Side-chain edits in a minibinder against a Pontibacter DUF7674 protein

The target was a DUF7674 domain-containing protein from Pontibacter.

Target sequence: MLSEQESIEIMLKLFPEFKDKLEEHRDSWGDNKYEFGLEMAQFSSLAYDKIKSGTEEDIIKLADFAEQMLADGNEIVRWAVKYEYLENITNNDGERDFPIERFTKKLKPLSVEFCKELDKGWGTKTTGIY

Starting binder sequence: MSEATKRRMEALRAIALELYAEMLEIREQARHPPGVPPPEARARYLATKKRFNEVQAELEALK

Structure prediction before any mutation:
């Protein structure tokens, strides 16, 4: 199973520019006051920006990342990709200038299943997966 | 970095952690049976997350 460190390494391979954002985030929290979920949330912010203005290749990478973490991640990584990545991104569903379907239509089965679980929990309906 | 800035950053980190814990609690309640929370629970969750993001942004601005 993929560890937290291995999942960060995958993020950096997919998007090398994430390194600066991650370092700034870690600096703002000082010594060991951050959690892995908060670092995943920083990556979800990159995903938000790419969904708005990135290439289709970027969006495919972001959707496949979610599926890989759900399939292969440890318990902490799977929790974070659910609640600090997929939920964070889909919380923006319905925003006027956020083309969420670029992302949600590329989601694979495990990711789609989780977004449907979120919808049941919140009483929402994620655009592009039904 | 000044002592006042260090104390402000420590205070913001404490607030952010408390908000994060609140978000986790609301999310956990939404996942349990009965797993359909009232609309105000989602509104409270999103408002809490917005406050967390504002605190995080302020923290980053102070460096």

All structures and outcomes here were predicted, not measured, and real binding may differ.

The first variant, Arg13Glu, was predicted to be damaging relative to its parent, the starting design. On the binder's first helix, Arg13 had rested against target Trp29 and hydrogen-bonded to the backbone of Ser28 and Trp29. Glutamate cannot donate such bonds, but the variant could not be placed reliably, so the cause remained uncertain.

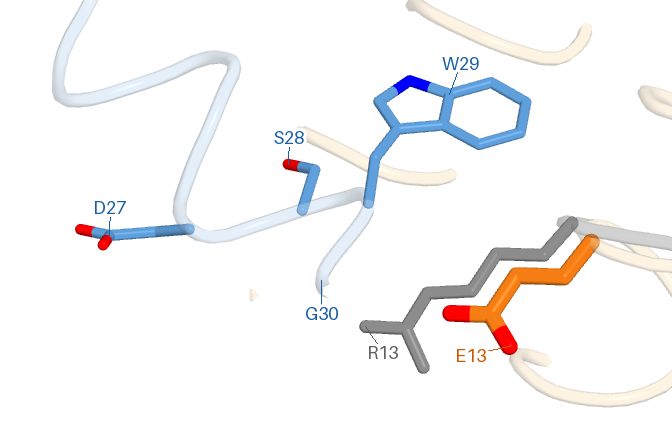
Arg13Glu near target Ser28 and Trp29, with the old side chain in gray, the new one in orange and target residues in blue. Each close-up shows one of several predicted models, with close polar atoms joined by dashes; the text goes by what most predictions agree on, which may be fewer bonds.

Arg27Ile was predicted to be severely damaging. Further along the first helix, Arg27 had formed a salt bridge with target Glu87, lain against Tyr83 and hydrogen-bonded to its backbone. No dependable pose emerged with isoleucine, which presumably lacked the reach and polarity to replace these contacts.

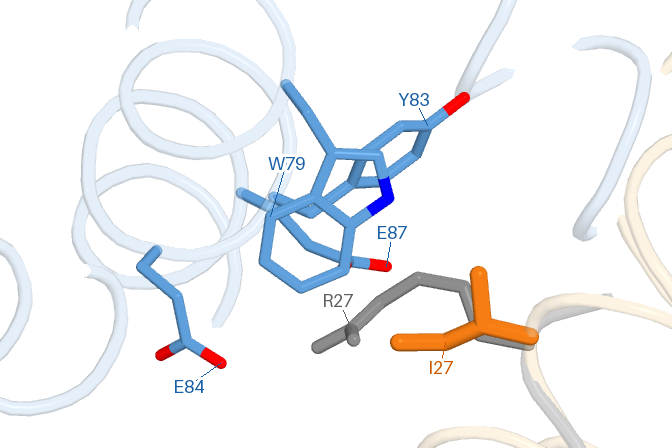
Arg27Ile laid onto the parent's pose, near target Tyr83 and Glu87.

For Tyr20Ala, the prediction was also very damaging. This first-helix tyrosine had contacted target Leu38 and Glu84, hydrogen-bonding to the latter. The variant's binding mode was unclear, but losing both ring and hydroxyl probably removed an anchor.

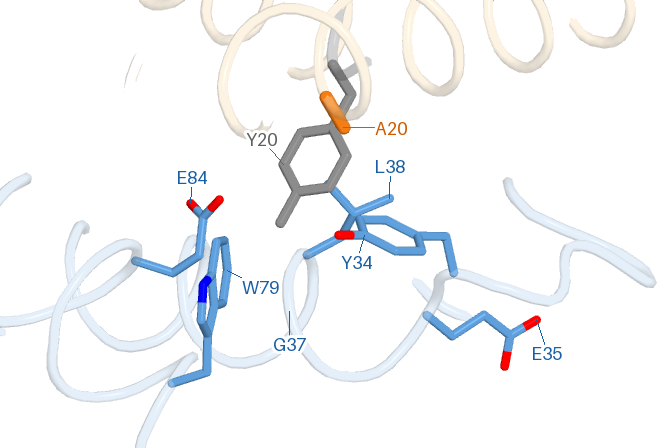
Tyr20Ala beside target Tyr34, Leu38 and Glu84.

Pro38Lys was predicted to be advantageous and became the parent. At the start of the second helix, proline had made no consistent target contact. Lys38 hydrogen-bonded to the backbone of target Gly121 and made a backbone-to-backbone bond with Trp122. Proline has no amide hydrogen to donate, so replacing it may have mattered alongside the new side chain. Binder Arg31 meanwhile lost its hold on target Tyr83.

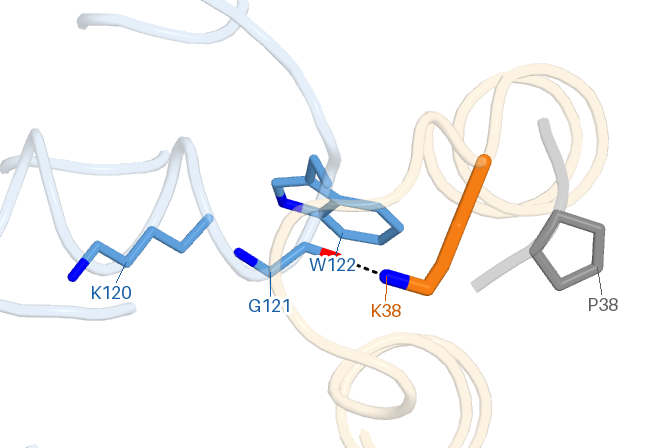
Pro38Lys next to target Lys120, Gly121 and Trp122.

Met9Trp/Arg13Ile/Gly35Glu was predicted to be tolerated, with no real change, and was not kept. Ile13 still touched target Trp29 and Asn32 but lacked arginine's hydrogen bonds. One turn away, Trp9 bonded to the backbone of target Ser28, which methionine had only grazed, and leaned on Trp29. In the binder's loop, Glu35 lost glycine's backbone bond to target Lys120. Gains and losses may have cancelled out.

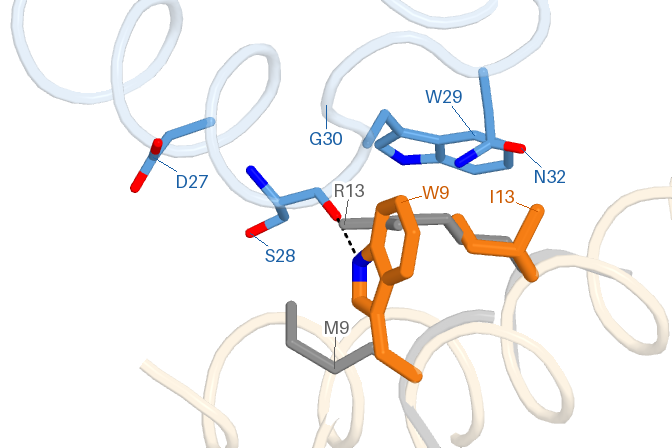
Arg13Ile and Met9Trp near target Ser28, Trp29 and Asn32.

Arg42Phe was strongly damaging in the prediction. Both side chains lay against target Trp122 and Thr124 from the second helix, so the local contacts did not explain the drop. Binder Lys38 lost its bonds to target Gly121 and Trp122, although the previous variant had shed those without a net cost.

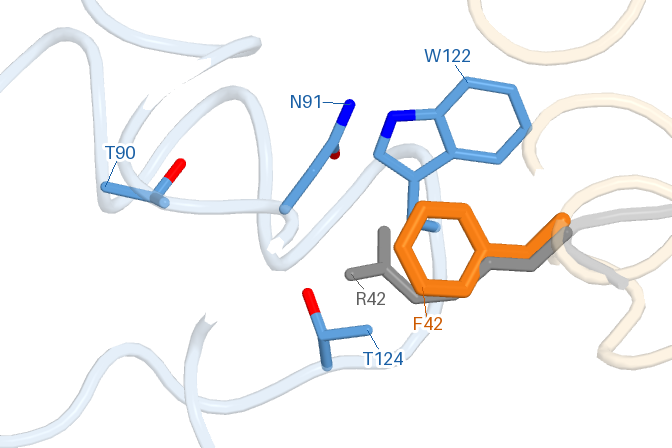
Arg42Phe beside target Trp122 and Thr124.

Glu60Tyr, predicted to be highly advantageous, was carried forward into the new parent. Near the end of the second helix, glutamate had touched target Ser28 and sat close to the similarly charged Glu24. Tyrosine rested against target His25 and Ser28 and hydrogen-bonded to His25 and Gln42. The edit probably both relieved repulsion and added a well-fitting contact.

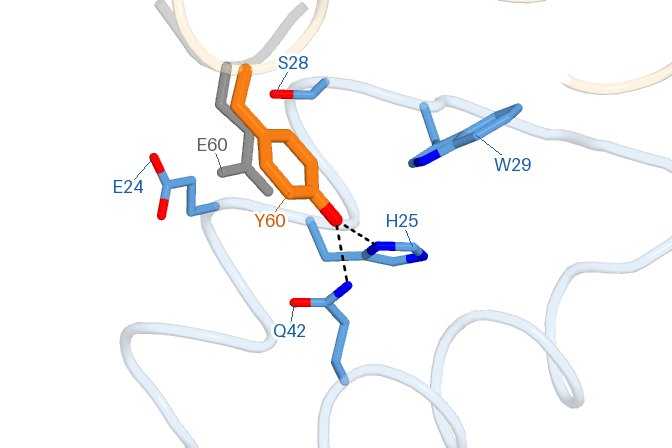
Glu60Tyr among target Glu24, His25, Ser28 and Gln42.

Tyr45Phe was predicted to be neutral, leaving the parent unchanged. Either ring, midway along the second helix, sat against target Glu87 and Trp122, suggesting that the hydroxyl was dispensable in this parent.

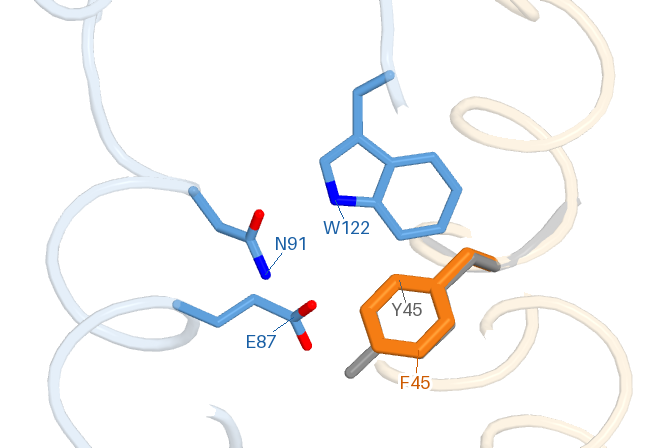
Tyr45Phe beside target Glu87 and Trp122.

At the same position, Tyr45Val was predicted to be severely damaging. Valine still touched target Trp122 but no longer reached Glu87. Set beside the phenylalanine result, this pointed to a need for the ring's length and broad face.

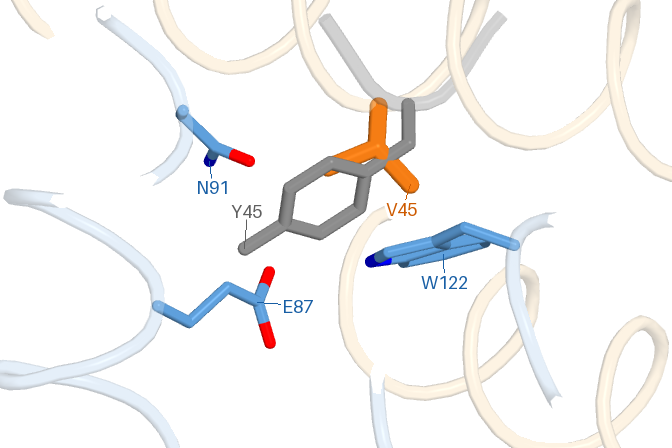
Tyr45Val near target Glu87, Asn91 and Trp122.

The prediction for Tyr60Ser was damaging. Serine only brushed target Glu24 and Ser28, and the bonds to His25 and Gln42 disappeared. A hydroxyl apparently did little without a ring to carry it across the gap.

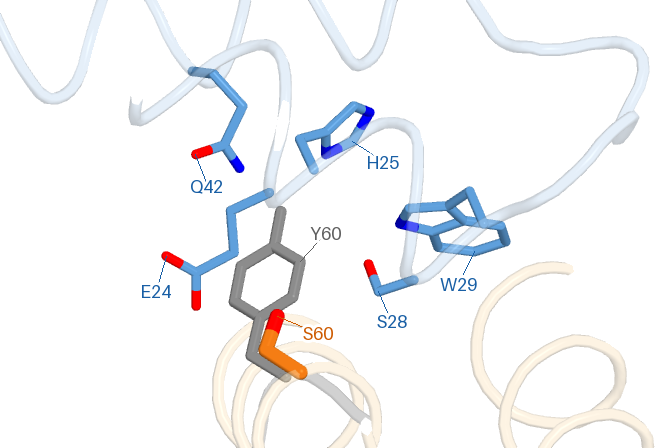
Tyr60Ser near target Glu24, His25, Ser28 and Gln42.

Ala21Trp was predicted to be damaging too. Alanine and tryptophan at this first-helix position each made only marginal contact with target Tyr34. The extra bulk gained no interaction, and the contacts left the penalty unexplained.

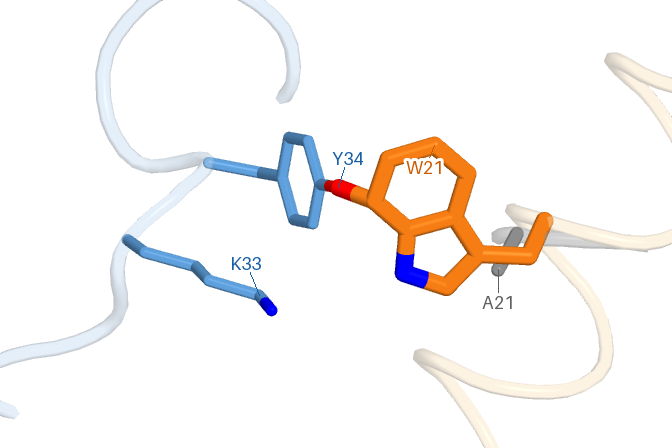
Ala21Trp near target Lys33 and Tyr34.

Together, Arg27His/Lys38Arg/Phe52Met were predicted to be damaging. His27 touched target Tyr83 and Trp122 but replaced the salt bridge to Glu87 with a hydrogen bond. Arg38, like lysine in this parent, hardly engaged target Gly121 and Trp122. On the second helix, Met52 kept phenylalanine's contact with target Leu38 but lost Trp29. No single edit could be blamed.

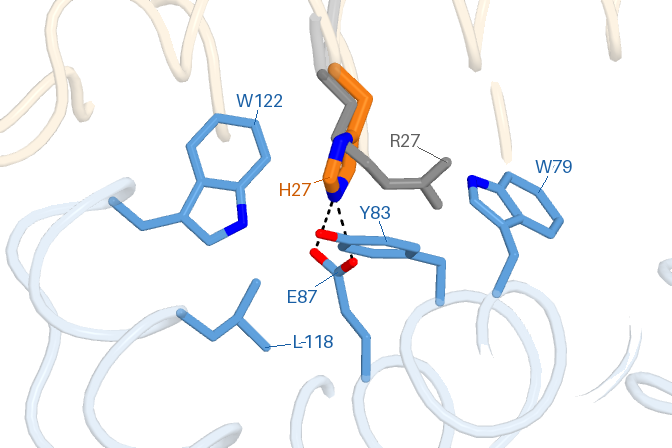
Arg27His among target Tyr83, Glu87 and Trp122.

Tyr60Gln was also modelled as damaging. Glutamine touched and hydrogen-bonded to target Glu24, giving up tyrosine's contacts with His25, Ser28 and Gln42. As with serine, simply avoiding a negative charge seemed insufficient to match tyrosine.

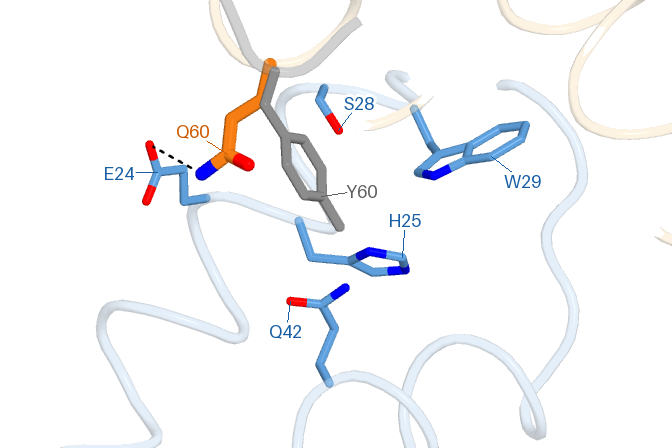
Tyr60Gln beside target Glu24, His25 and Gln42.

Arg27Tyr was predicted to be very damaging. Tyrosine kept the contact with target Tyr83, spread across Glu87, Leu118 and Trp122, and hydrogen-bonded to Glu87 and Trp122, but the salt bridge was gone. Every variant that replaced binder Arg27 fared worse, suggesting that its charge mattered more than added surface contact.

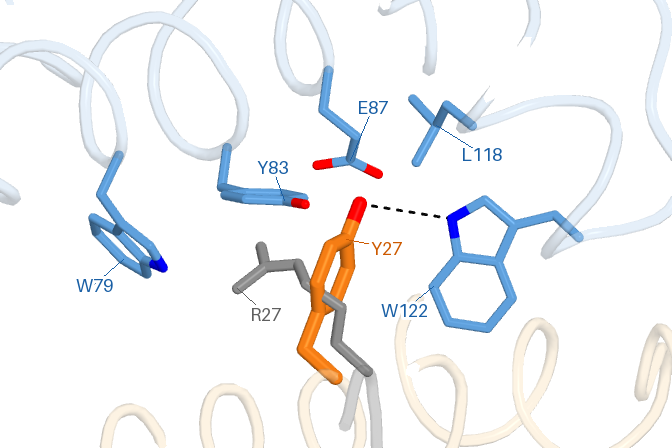
Arg27Tyr among target Tyr83, Glu87, Leu118 and Trp122.

Arg31Phe/Pro33Asp/Tyr45Phe was predicted to be advantageous and became the parent. At the end of the first helix, Arg31 had scarcely reached target Tyr83, whereas Phe31 settled against Leu118, Gly121 and Trp122. Loop position 33 had no stable target contact before or after, and Phe45 kept tyrosine's contacts. Binder Lys38 also regained its bond to target Gly121. Since Tyr45Phe alone had been neutral, the new hydrophobic contact was a plausible cause, though Arg31Phe was never separated from the other edits.

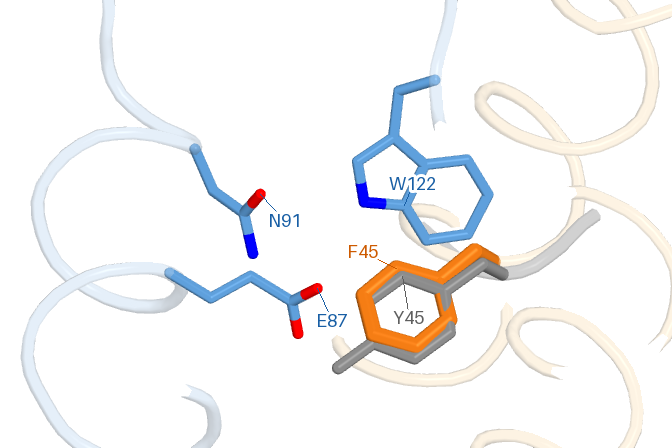
Tyr45Phe in the triple variant, beside target Glu87 and Trp122.

Lys49Arg was predicted to be tolerated, without a gain, so the parent stayed. On the second helix, arginine preserved lysine's hydrogen bond to target Asn88 and added one to the backbone of Asn91, while binder Leu46 exchanged target Asn91 for Asp93. Either long, basic side chain seemed adequate.

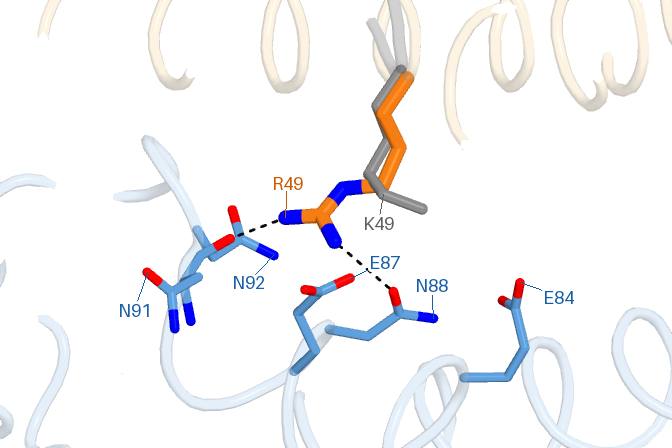
Lys49Arg near target Asn88 and Asn91.

The best design overall carried Arg31Phe/Pro33Asp/Pro38Lys/Tyr45Phe/Glu60Tyr. It was predicted to be far better than the start, and its interface was modelled with confidence.

Final binder sequence: MSEATKRRMEALRAIALELYAEMLEIREQAFHDPGVPKPEARARFLATKKRFNEVQAELYALK

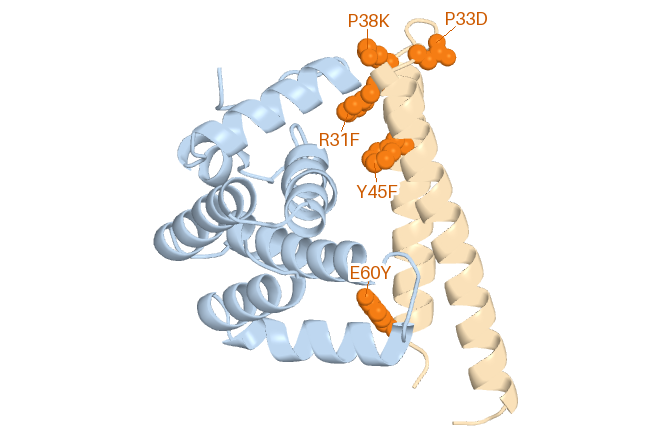
The whole final complex, with the target in pale blue, the binder in pale orange and side chains that differ from the start as orange spheres.

Against this target, the predictions favored a binder that covered two tryptophans and made specific polar contacts around them. Target Trp29 was surrounded by binder Arg13, Ala16, Leu17, Phe52, Gln56 and Leu59. Target Trp122 was covered by binder Arg27, Ala30, Phe31, Lys38, Arg42 and Phe45.

The clearest preferences on the binder were tyrosine at 20 for target Leu38 and Glu84, arginine at 27 for target Glu87, arginine at 42, an aromatic ring at 45, and tyrosine at 60 for target His25 and Gln42. Lysine was favored over proline at 38, either lysine or arginine served at 49, and Phe31 and Asp33 were supported only in combination.

The predictions argued against glutamate at binder position 13 or 60, alanine at 20, tryptophan at 21, uncharged side chains at 27, phenylalanine at 42, valine at 45, and serine or glutamine at 60. They appeared to reward the appropriate charge and reach more than extra contacts alone.